# Fitting an antibody to a PemK/MazF toxin

One loop arginine of this target meets both chains of the starting antibody Fv. The target is a type II toxin-antitoxin system PemK/MazF family toxin from an unclassified Methanohalophilus, possibly just one domain of it. All structures and binding changes here come from a computer model's assessment of predicted interfaces, not from measurement.

Target: MRRDVILCQITSRKPADNCAVYVSDSDLSEGSLRQGSWVRVNKIFTMESSNVLKIIGNVHLYKQKEIQNKLLKLFL

Starting antibody: VH: EVQLVESGGGLVQPGGSLRLSCAASGFTFSDYAIHWVRQAPGKGLEWVASIELFFGFIYYADSVKGRFTISADTSKNTAYLQMNSLRAEDTAVYYCARGVDEYSNSPFDDFLYWGQGTLVTVSS VL: DIQMTQSPSSLSASVGDRVTITCRASQSIGSDLAWYQQKPGKAPKLLIYSASSLESGVPSRFSGSRSGTDFTLTISSLQPEDFATYYCQQLDSLPLTFGQGTKVEIK

Computed backbone of the complex, before any changes:
């Protein structure tokens, strides 16, 4: 059975728009980051889950909510 | 100092094969994306393929899909472009470039560091 | 595929001139556009990312701007080392595509 996942682009450079959420090492509940990154909630793409070869961590709930809220604002 | 050095270019007949190498130094190889960009003589730039090793993604231009294979050997800090079923329109200088984003999950990455290129000529 | 239409294809200018190069995207790409400089026999060099952000070490006479799907690279006072070919590149969608280039030549 084929399954797709929905992803947001992650970049180390601050995007020019106001549609990104900064995530640092302290925002992770699991894993680590050497430097902070920007999650671009307006750059959404899909891929087959079998093509996701690595998971580096999870964000804390407060950061998950921040990302979710920013994403929802795109539709309001 | 970040350096990228392409090698493996040369003259090859149509239908032939060639493998390009991109030897990298001065950065943690597996944390960045490597991109291949080509430039036909007197023409503009064309993106060919990307490999991102931190998340494990590979992307190809439609014009090379099924004929070219991008790969990497992290023990040698080297990316490769295996080119099969070569055509005259593949004649170009081939550059490798490193992206700016250490944690990018996509090929949508500025090409910050470039090698000096290696010439591939496909001719009878 | 997103087409990047660059204009002019070439121009002649003198040292000290203000030079403007335009790139138009065939559809919206937001600000996901880069500008590169390429000198003969050399690899391209990144000048501008995210449409208007200056890459580290690039002289401040270079600037980028966006109006909708029209993007502009400006050199405020052309220097001898600026005679080169300039390319825009969209980074919004696959395949990544470049403009055809603008050659800036000495008058």
């Amino acid at each position: 059975m084929r399954r797709d996942v929905i992803l947001c682009q992650i970049t180390s450079r601050k995007p020019a728009d106001n549609c990104a959420v900064y995530v640092s090492d302290s925002d992770l509940s699991e894993g680590s980051l050497r430097q902070g990154s920007w999650v671009r909630v307006n750059k959404i793409f899909t891929m087959e889950s079998s093509n996701v070869l690595k998971i580096i961590g999870n964000v804390h709930l407060y950061k998950q909510k921040e990302i979710q809220n920013k994403l929802l604002k795109l539709f309001l | 100092e970040v350096q990228l050095v392409e090698s493996g270019g040369g003259l090859v007949q149509p239908g032939g094969s060639l493998r390009l190498s991109c030897a990298a130094s001065g950065f943690t190889f597996s944390d960045y994306a490597i991109h291949w960009v080509r430039q036909a003589p007197g023409k503009g730039l064309e993106w060919v393929a990307s490999i991102e090793l931190f998340f494990g993604f590979i992307y190809y231009a439609d014009s090379v899909k099924g004929r070219f294979t991008i790969s990497a050997d992290t023990s040698k800090n080297t990316a490769y472009l295996q080119m099969n079923s070569l055509r005259a329109e593949d004649t170009a200088v081939y550059y490798c470039a490193r992206g700016v984003d250490e944690y990018s999950n996509s090929p949508f990455d500025d090409f910050l560091y470039w090698g000096q290129g290696t010439l591939v000529t496909v001719s009878s | 595929d997103i087409q990047m239409t660059q204009s002019p294809s070439s121009l002649s200018a003198s040292v000290g001139d203000r030079v403007t190069i335009t790139c138009r995207a065939s559809q919206s790409i937001g600000s996901d556009l880069a500008w590169y400089q390429q000198k003969p026999g050399k690899a391209p060099k990144l000048l501008i990312y995210s449409a208007s952000s200056l890459e580290s070490g690039v002289p401040s006479r270079f600037s980028g701007s966006r109006s909708g799907t029209d993007f502009t690279l400006t050199i405020s006072s052309l220097q001898p080392e600026d005679f080169a070919t300039y390319y825009c590149q969209q980074l919004d969608s696959l395949p990544l595509t470049f403009g055809q280039g603008t050659k800036v030549e000495i008058k």

Numbering runs sequentially along each chain. Each mutant is made from the template, the best design so far, and compared with it.

## Mutant 1

Heavy-chain L53 and G56 graze target K54 and L53 respectively, and light-chain Y49 rests on target R13. What follows from heavy-chain L53P + G56M with light-chain Y49R?

The mutant comes out behind in the prediction, with no reliable pose. Arginine may repel target R13, though either heavy-chain substitution could also distort CDR-H2.

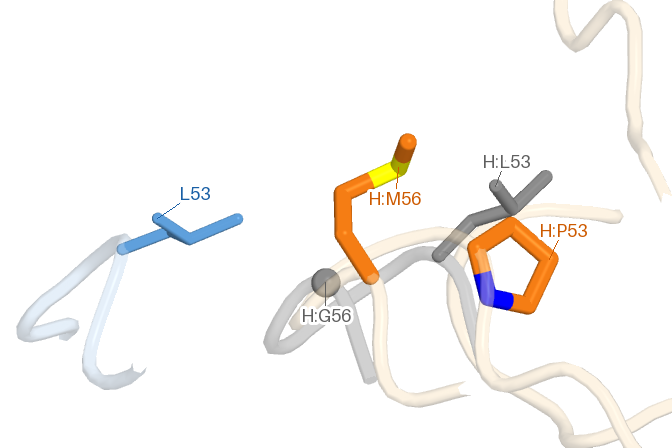
Heavy-chain L53P + G56M near target L53, with old side chains gray, new ones orange and target residues blue. The close-ups each come from a single predicted structure, whose polar contacts are dashed; the text follows the consensus of the predictions, so the two can differ.

## Mutant 2

Heavy-chain F57 lies against target M47, N51 and V52, while light-chain E55 pairs with target R13. How does heavy-chain F57Q + light-chain E55D compare?

The prediction is level, so the template stays. Glutamine keeps only the M47 contact, and aspartate preserves the salt bridge. The ring's wider coverage seems dispensable.

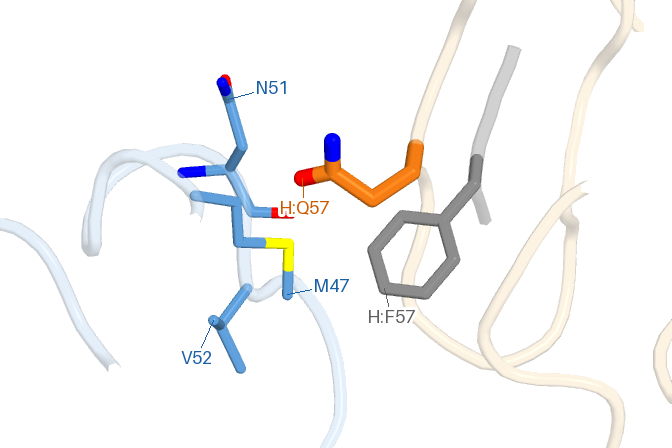
Heavy-chain F57Q beside target M47, N51 and V52.

## Mutant 3

Heavy-chain G56 brushes target L53. Heavy-chain D110 forms a salt bridge with target R13, as light-chain D32 does with target R40 and K43. What about heavy-chain G56A + D110S with light-chain D32L?

This comes out behind, without a dependable pose. Removing two acids from a basic surface is a plausible cause.

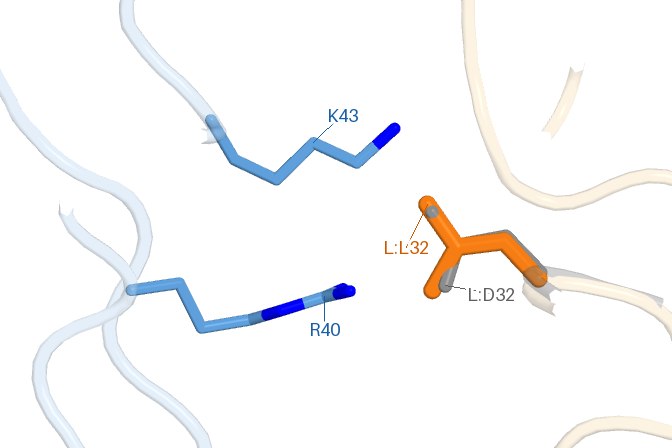
Light-chain D32L, overlaid on the template's pose, with target R40 and K43.

## Mutant 4

Heavy-chain L53 skims target K54, and light-chain E55 pairs with target R13. Where does heavy-chain L53T + light-chain E55A land?

It lands behind, and its placement is uncertain. Alanine cannot keep the salt bridge that aspartate preserved, although threonine may share the blame.

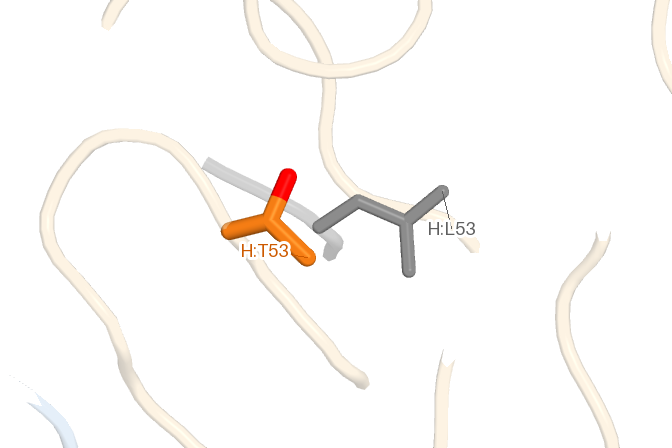
Heavy-chain L53T, with no target residue near enough to draw.

## Mutant 5

Heavy-chain F54 and F55 cover target I56, and F54's backbone hydrogen-bonds to target K54. Light-chain I29 has no steady contact. What does heavy-chain F54S + F55Y with light-chain I29L do?

The prediction hardly moves, and the template stays. Serine only grazes the target, but tyrosine keeps the I56 contact and adds a backbone hydrogen bond with target L53. Heavy-chain Y103 also reaches I56, perhaps compensating.

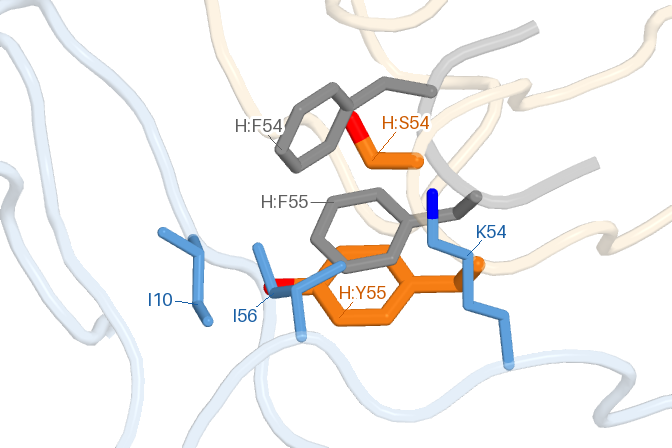
Heavy-chain F54S + F55Y with target I10, K54 and I56.

## Mutant 6

Heavy-chain Y103 lies along target L33, R34 and Q35, hydrogen-bonding to R34's backbone. Heavy-chain S104 just reaches target I10. How does Y103F + S104Y fare?

It falls behind, with no trustworthy pose. Phenylalanine lacks the hydrogen-bonding hydroxyl, and a ring replacing serine may crowd the loop.

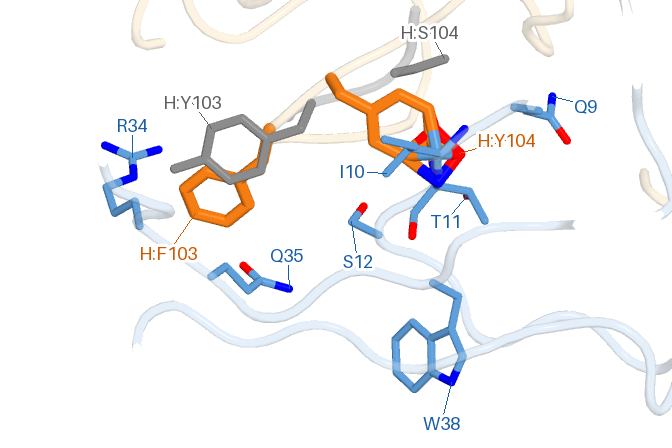
Heavy-chain Y103F + S104Y with target Q9 to S12, R34, Q35 and W38.

## Mutant 7

Heavy-chain F57 covers target M47, N51 and V52. Heavy-chain E102 pairs with target R34 and hydrogen-bonds to Q35, while light-chain S31 grazes target A16. What comes of heavy-chain F57W + E102R with light-chain S31V?

The mutant comes out ahead in the prediction and becomes the template. Valine meets target D17, light-chain S50 bonds to target A16's backbone, and heavy-chain F54 and F55 settle against target K54.

These gains apparently outweigh the costs. Tryptophan has no steady contact, arginine sits near the like-charged R34, and heavy-chain Y103 and D110 lose contacts.

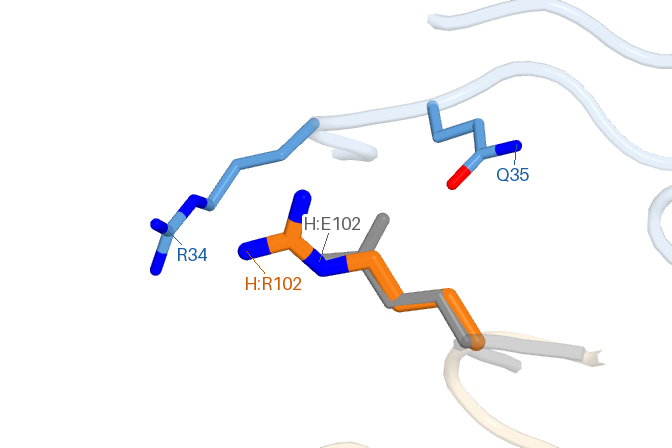
Heavy-chain E102R beside target R34 and Q35.

## Mutant 8

Heavy-chain S106 touches target F45, and heavy-chain F108 bonds through its backbone to target Q9. What is the effect of S106R + F108Q?

The two designs finish level, leaving the template in place. Arginine spans Q9 and F45, and glutamine keeps the backbone bond, which needs no particular side chain.

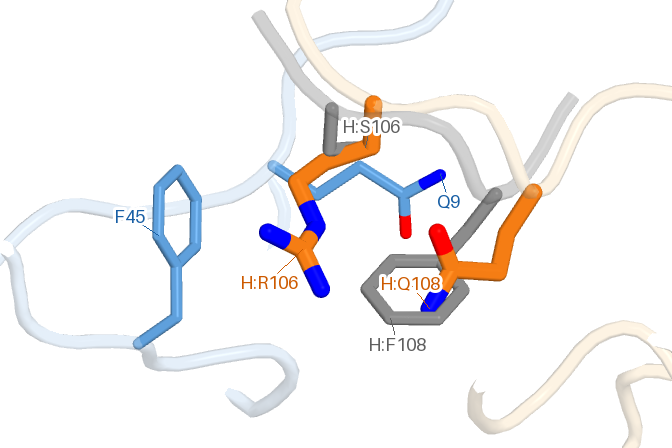
Heavy-chain S106R + F108Q with target Q9 and F45.

## Mutant 9

Heavy-chain F54 rests on target K54 and I56, and light-chain D32 bridges target R40 and K43. How does heavy-chain F54L + light-chain D32H do?

It comes out far behind and lacks a reliable pose. Since serine was tolerated at heavy-chain 54 in another combination, the lost negative charge is the likelier cause.

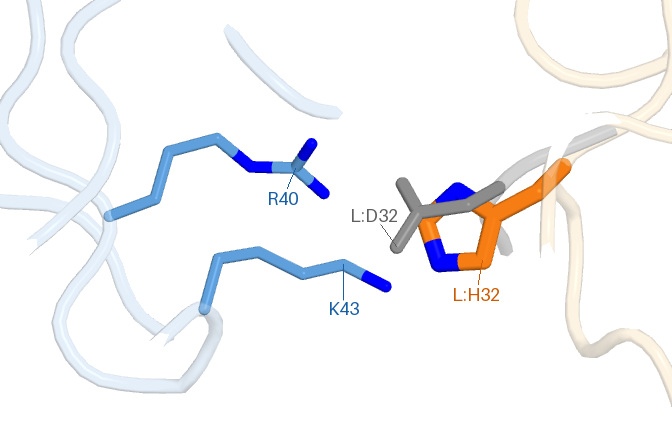
Light-chain D32H facing target R40 and K43.

## Mutant 10

Heavy-chain D101 hydrogen-bonds to target T11 and S12, and light-chain D92 pairs with target K43. What happens with heavy-chain D101H + light-chain D92W?

The prediction is about even, and the template stays. Histidine retains contact with T11 and the bond to S12's backbone. Both salt bridges to K43 disappear, but tryptophan and heavy-chain F108 lie against that lysine, so packing may stand in for charge.

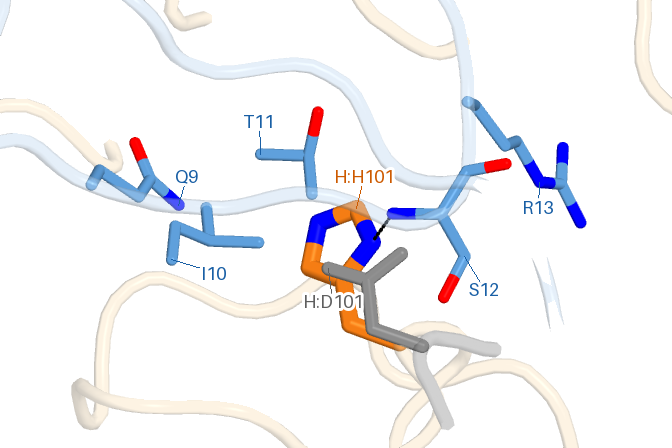
Heavy-chain D101H along target Q9 to R13.

## Mutant 11

Heavy-chain F55 covers target K54 and I56. Heavy-chain Y103 now only skims target R34, and light-chain I29 brushes target K43. Where does heavy-chain F55L + Y103F with light-chain I29F finish?

It finishes behind, with no convincing pose. Leucine may cover the target less well than a ring, but Y103F also appeared in an earlier setback.

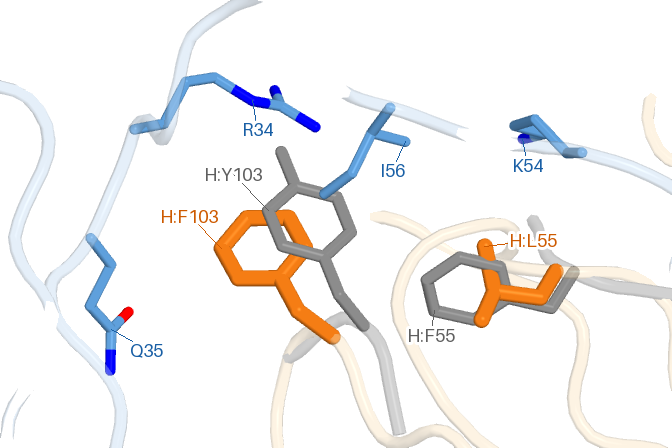
Heavy-chain F55L + Y103F with target R34, Q35, K54 and I56.

## Mutant 12

Heavy-chain R102 sits near the like charge of target R34, and light-chain I29 grazes target K43. What does heavy-chain R102G + light-chain I29T bring?

It draws level, so the template is kept. Neither new residue makes steady contact, while heavy-chain Y103 settles onto R34. The arginine seems inessential in this template.

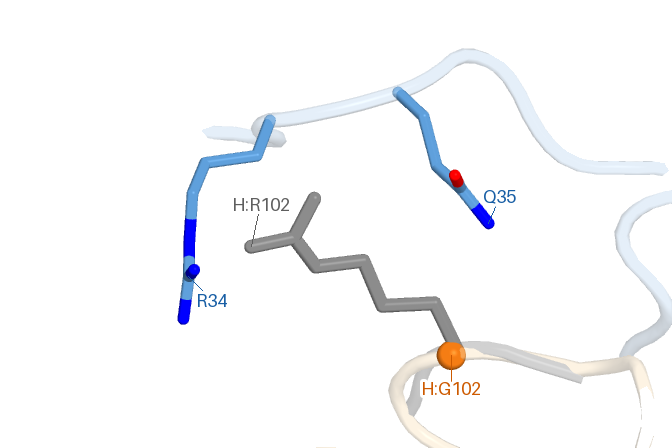
Heavy-chain R102G near target R34 and Q35.

## Mutant 13

Heavy-chain T28 has no steady contact, F55 covers target K54 and I56, and heavy-chain D101 bonds to target T11 and S12. How does T28I + F55L + D101E compare?

The prediction puts it behind. Glutamate keeps the hydrogen bonds, while isoleucine barely reaches target R34 and leucine only grazes target L53. Losing the ring's packing is the likeliest explanation.

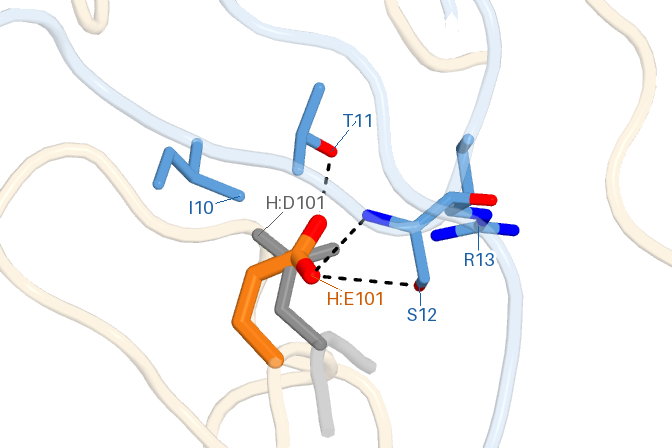
Heavy-chain D101E along target I10 to R13.

## Mutant 14

Heavy-chain S106 touches target F45, while heavy-chain D109 has no steady partner. What results from S106R + D109E?

This pair comes out ahead and becomes the template. Arginine keeps the F45 contact, and glutamate finds no partner. Heavy-chain R102 gains a backbone bond to target S12, while heavy-chain D101 and F55 each lose a contact. The contacts do not clearly explain the gain, and S106R finished level alongside F108Q.

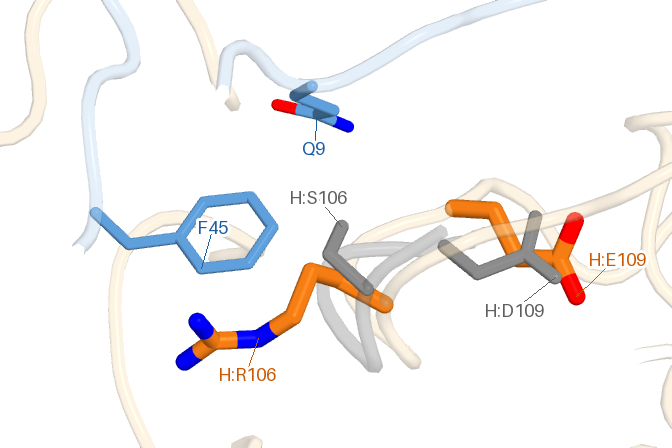
Heavy-chain S106R + D109E with target Q9 and F45.

## Mutant 15

Heavy-chain R102 now bonds to target S12 and Q35, heavy-chain R106 touches target F45, and light-chain V31 meets target D17. What about heavy-chain R102E + R106S with light-chain V31S?

Restoring these starting residues leaves the mutant behind. The salt bridge to target R34 returns, but light-chain contacts with target D17 and the A16 backbone go. Those contacts, with R102's bonds, may be worth more than the charge pair.

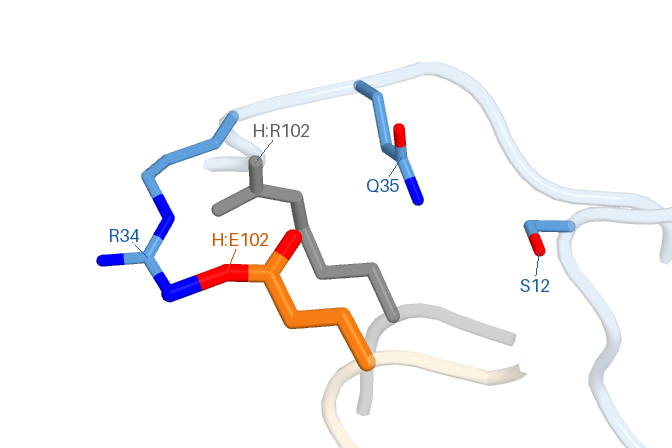
Heavy-chain R102E with target S12, R34 and Q35.

## Mutant 16

Heavy-chain E52 has no steady contact, and heavy-chain V100 rests on target R13. How does E52L + V100L fare?

It comes out ahead and takes over as the template. L100 stays on R13, and L52 has no steady partner. Heavy-chain W57 gains a bond to target N51's backbone, and heavy-chain Y103 reaches target L33 and I56, suggesting that the loops seat better.

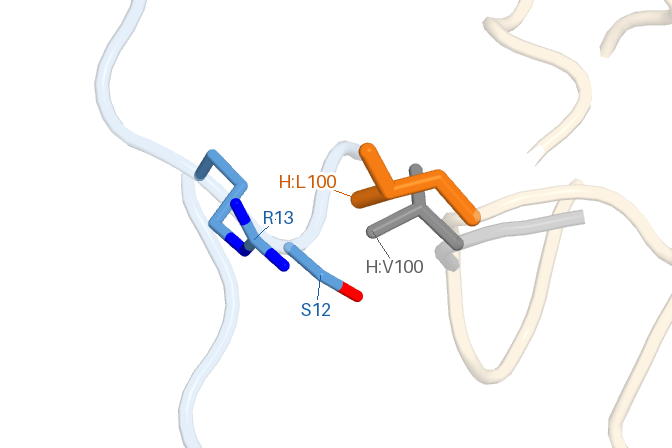
Heavy-chain V100L beside target S12 and R13.

## Mutant 17

Heavy-chain R102 lies against target R34 and Q35 and bonds to S12, while light-chain D32 bridges target R40 and K43. What follows from heavy-chain R102K + light-chain D32N?

The mutant drops far behind, with no dependable pose. Lysine keeps its position's charge, whereas asparagine keeps only the shape, which points to the missing acid.

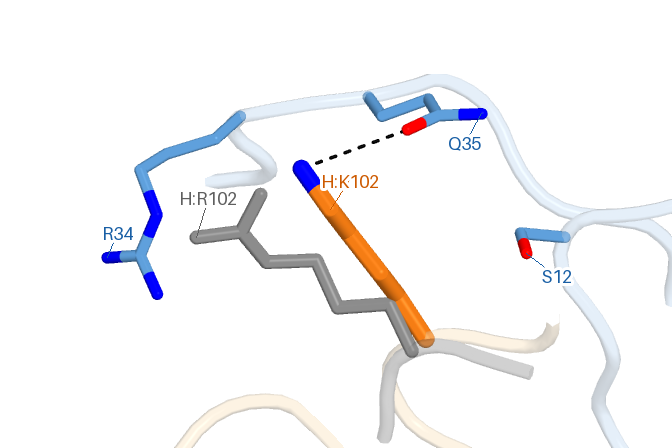
Heavy-chain R102K with target S12, R34 and Q35.

## Mutant 18

Heavy-chain D101 bonds to target T11 and the S12 backbone, and light-chain D32 pairs with target R40 and K43. Where does heavy-chain D101P + light-chain D32L end up?

It ends far behind, its placement unresolved. Both substitutions remove polar contacts, and proline may also bend CDR-H3.

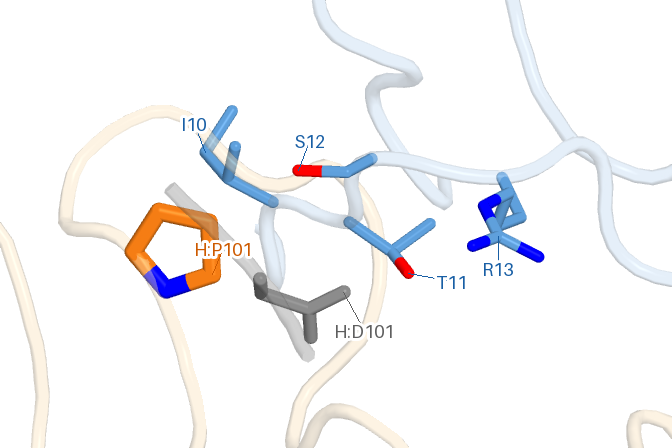
Heavy-chain D101P, overlaid on the template's pose, with target I10 to R13.

## The resulting design

Mutant 16 is the overall best, far ahead of the start in the prediction and with a confidently modelled interface. It carries heavy-chain E52L + F57W + V100L + E102R + S106R + D109E and light-chain S31V.

Final antibody: VH: EVQLVESGGGLVQPGGSLRLSCAASGFTFSDYAIHWVRQAPGKGLEWVASILLFFGWIYYADSVKGRFTISADTSKNTAYLQMNSLRAEDTAVYYCARGLDRYSNRPFEDFLYWGQGTLVTVSS VL: DIQMTQSPSSLSASVGDRVTITCRASQSIGVDLAWYQQKPGKAPKLLIYSASSLESGVPSRFSGSRSGTDFTLTISSLQPEDFATYYCQQLDSLPLTFGQGTKVEIK

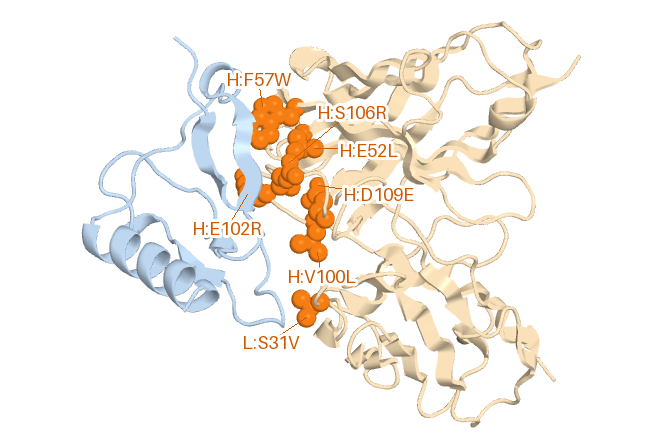
The final complex, target pale blue and antibody pale orange, with side chains that differ from the start as orange spheres.

## What this target wants

The predictions favor acids facing the target's basic residues: aspartate at light-chain 32 for R40 and K43, and glutamate or aspartate at light-chain 55 for R13. They also favor light-chain Y49 and heavy-chain L100 against R13, an aromatic ring at heavy-chain 55 near target K54, and tyrosine at heavy-chain 103 along target L33 to Q35.

Along target C8 to S12, the modelled interface uses hydrogen bonds from heavy-chain D101, N105 and the backbones of 102 and 108. Light-chain V31 and S50 extend it to target A16 and D17.

Above all, the predictions argue against neutralizing light-chain D32, and also against heavy-chain F55L and Y103F. Every substitution was tested in combination, so these individual preferences remain inferences.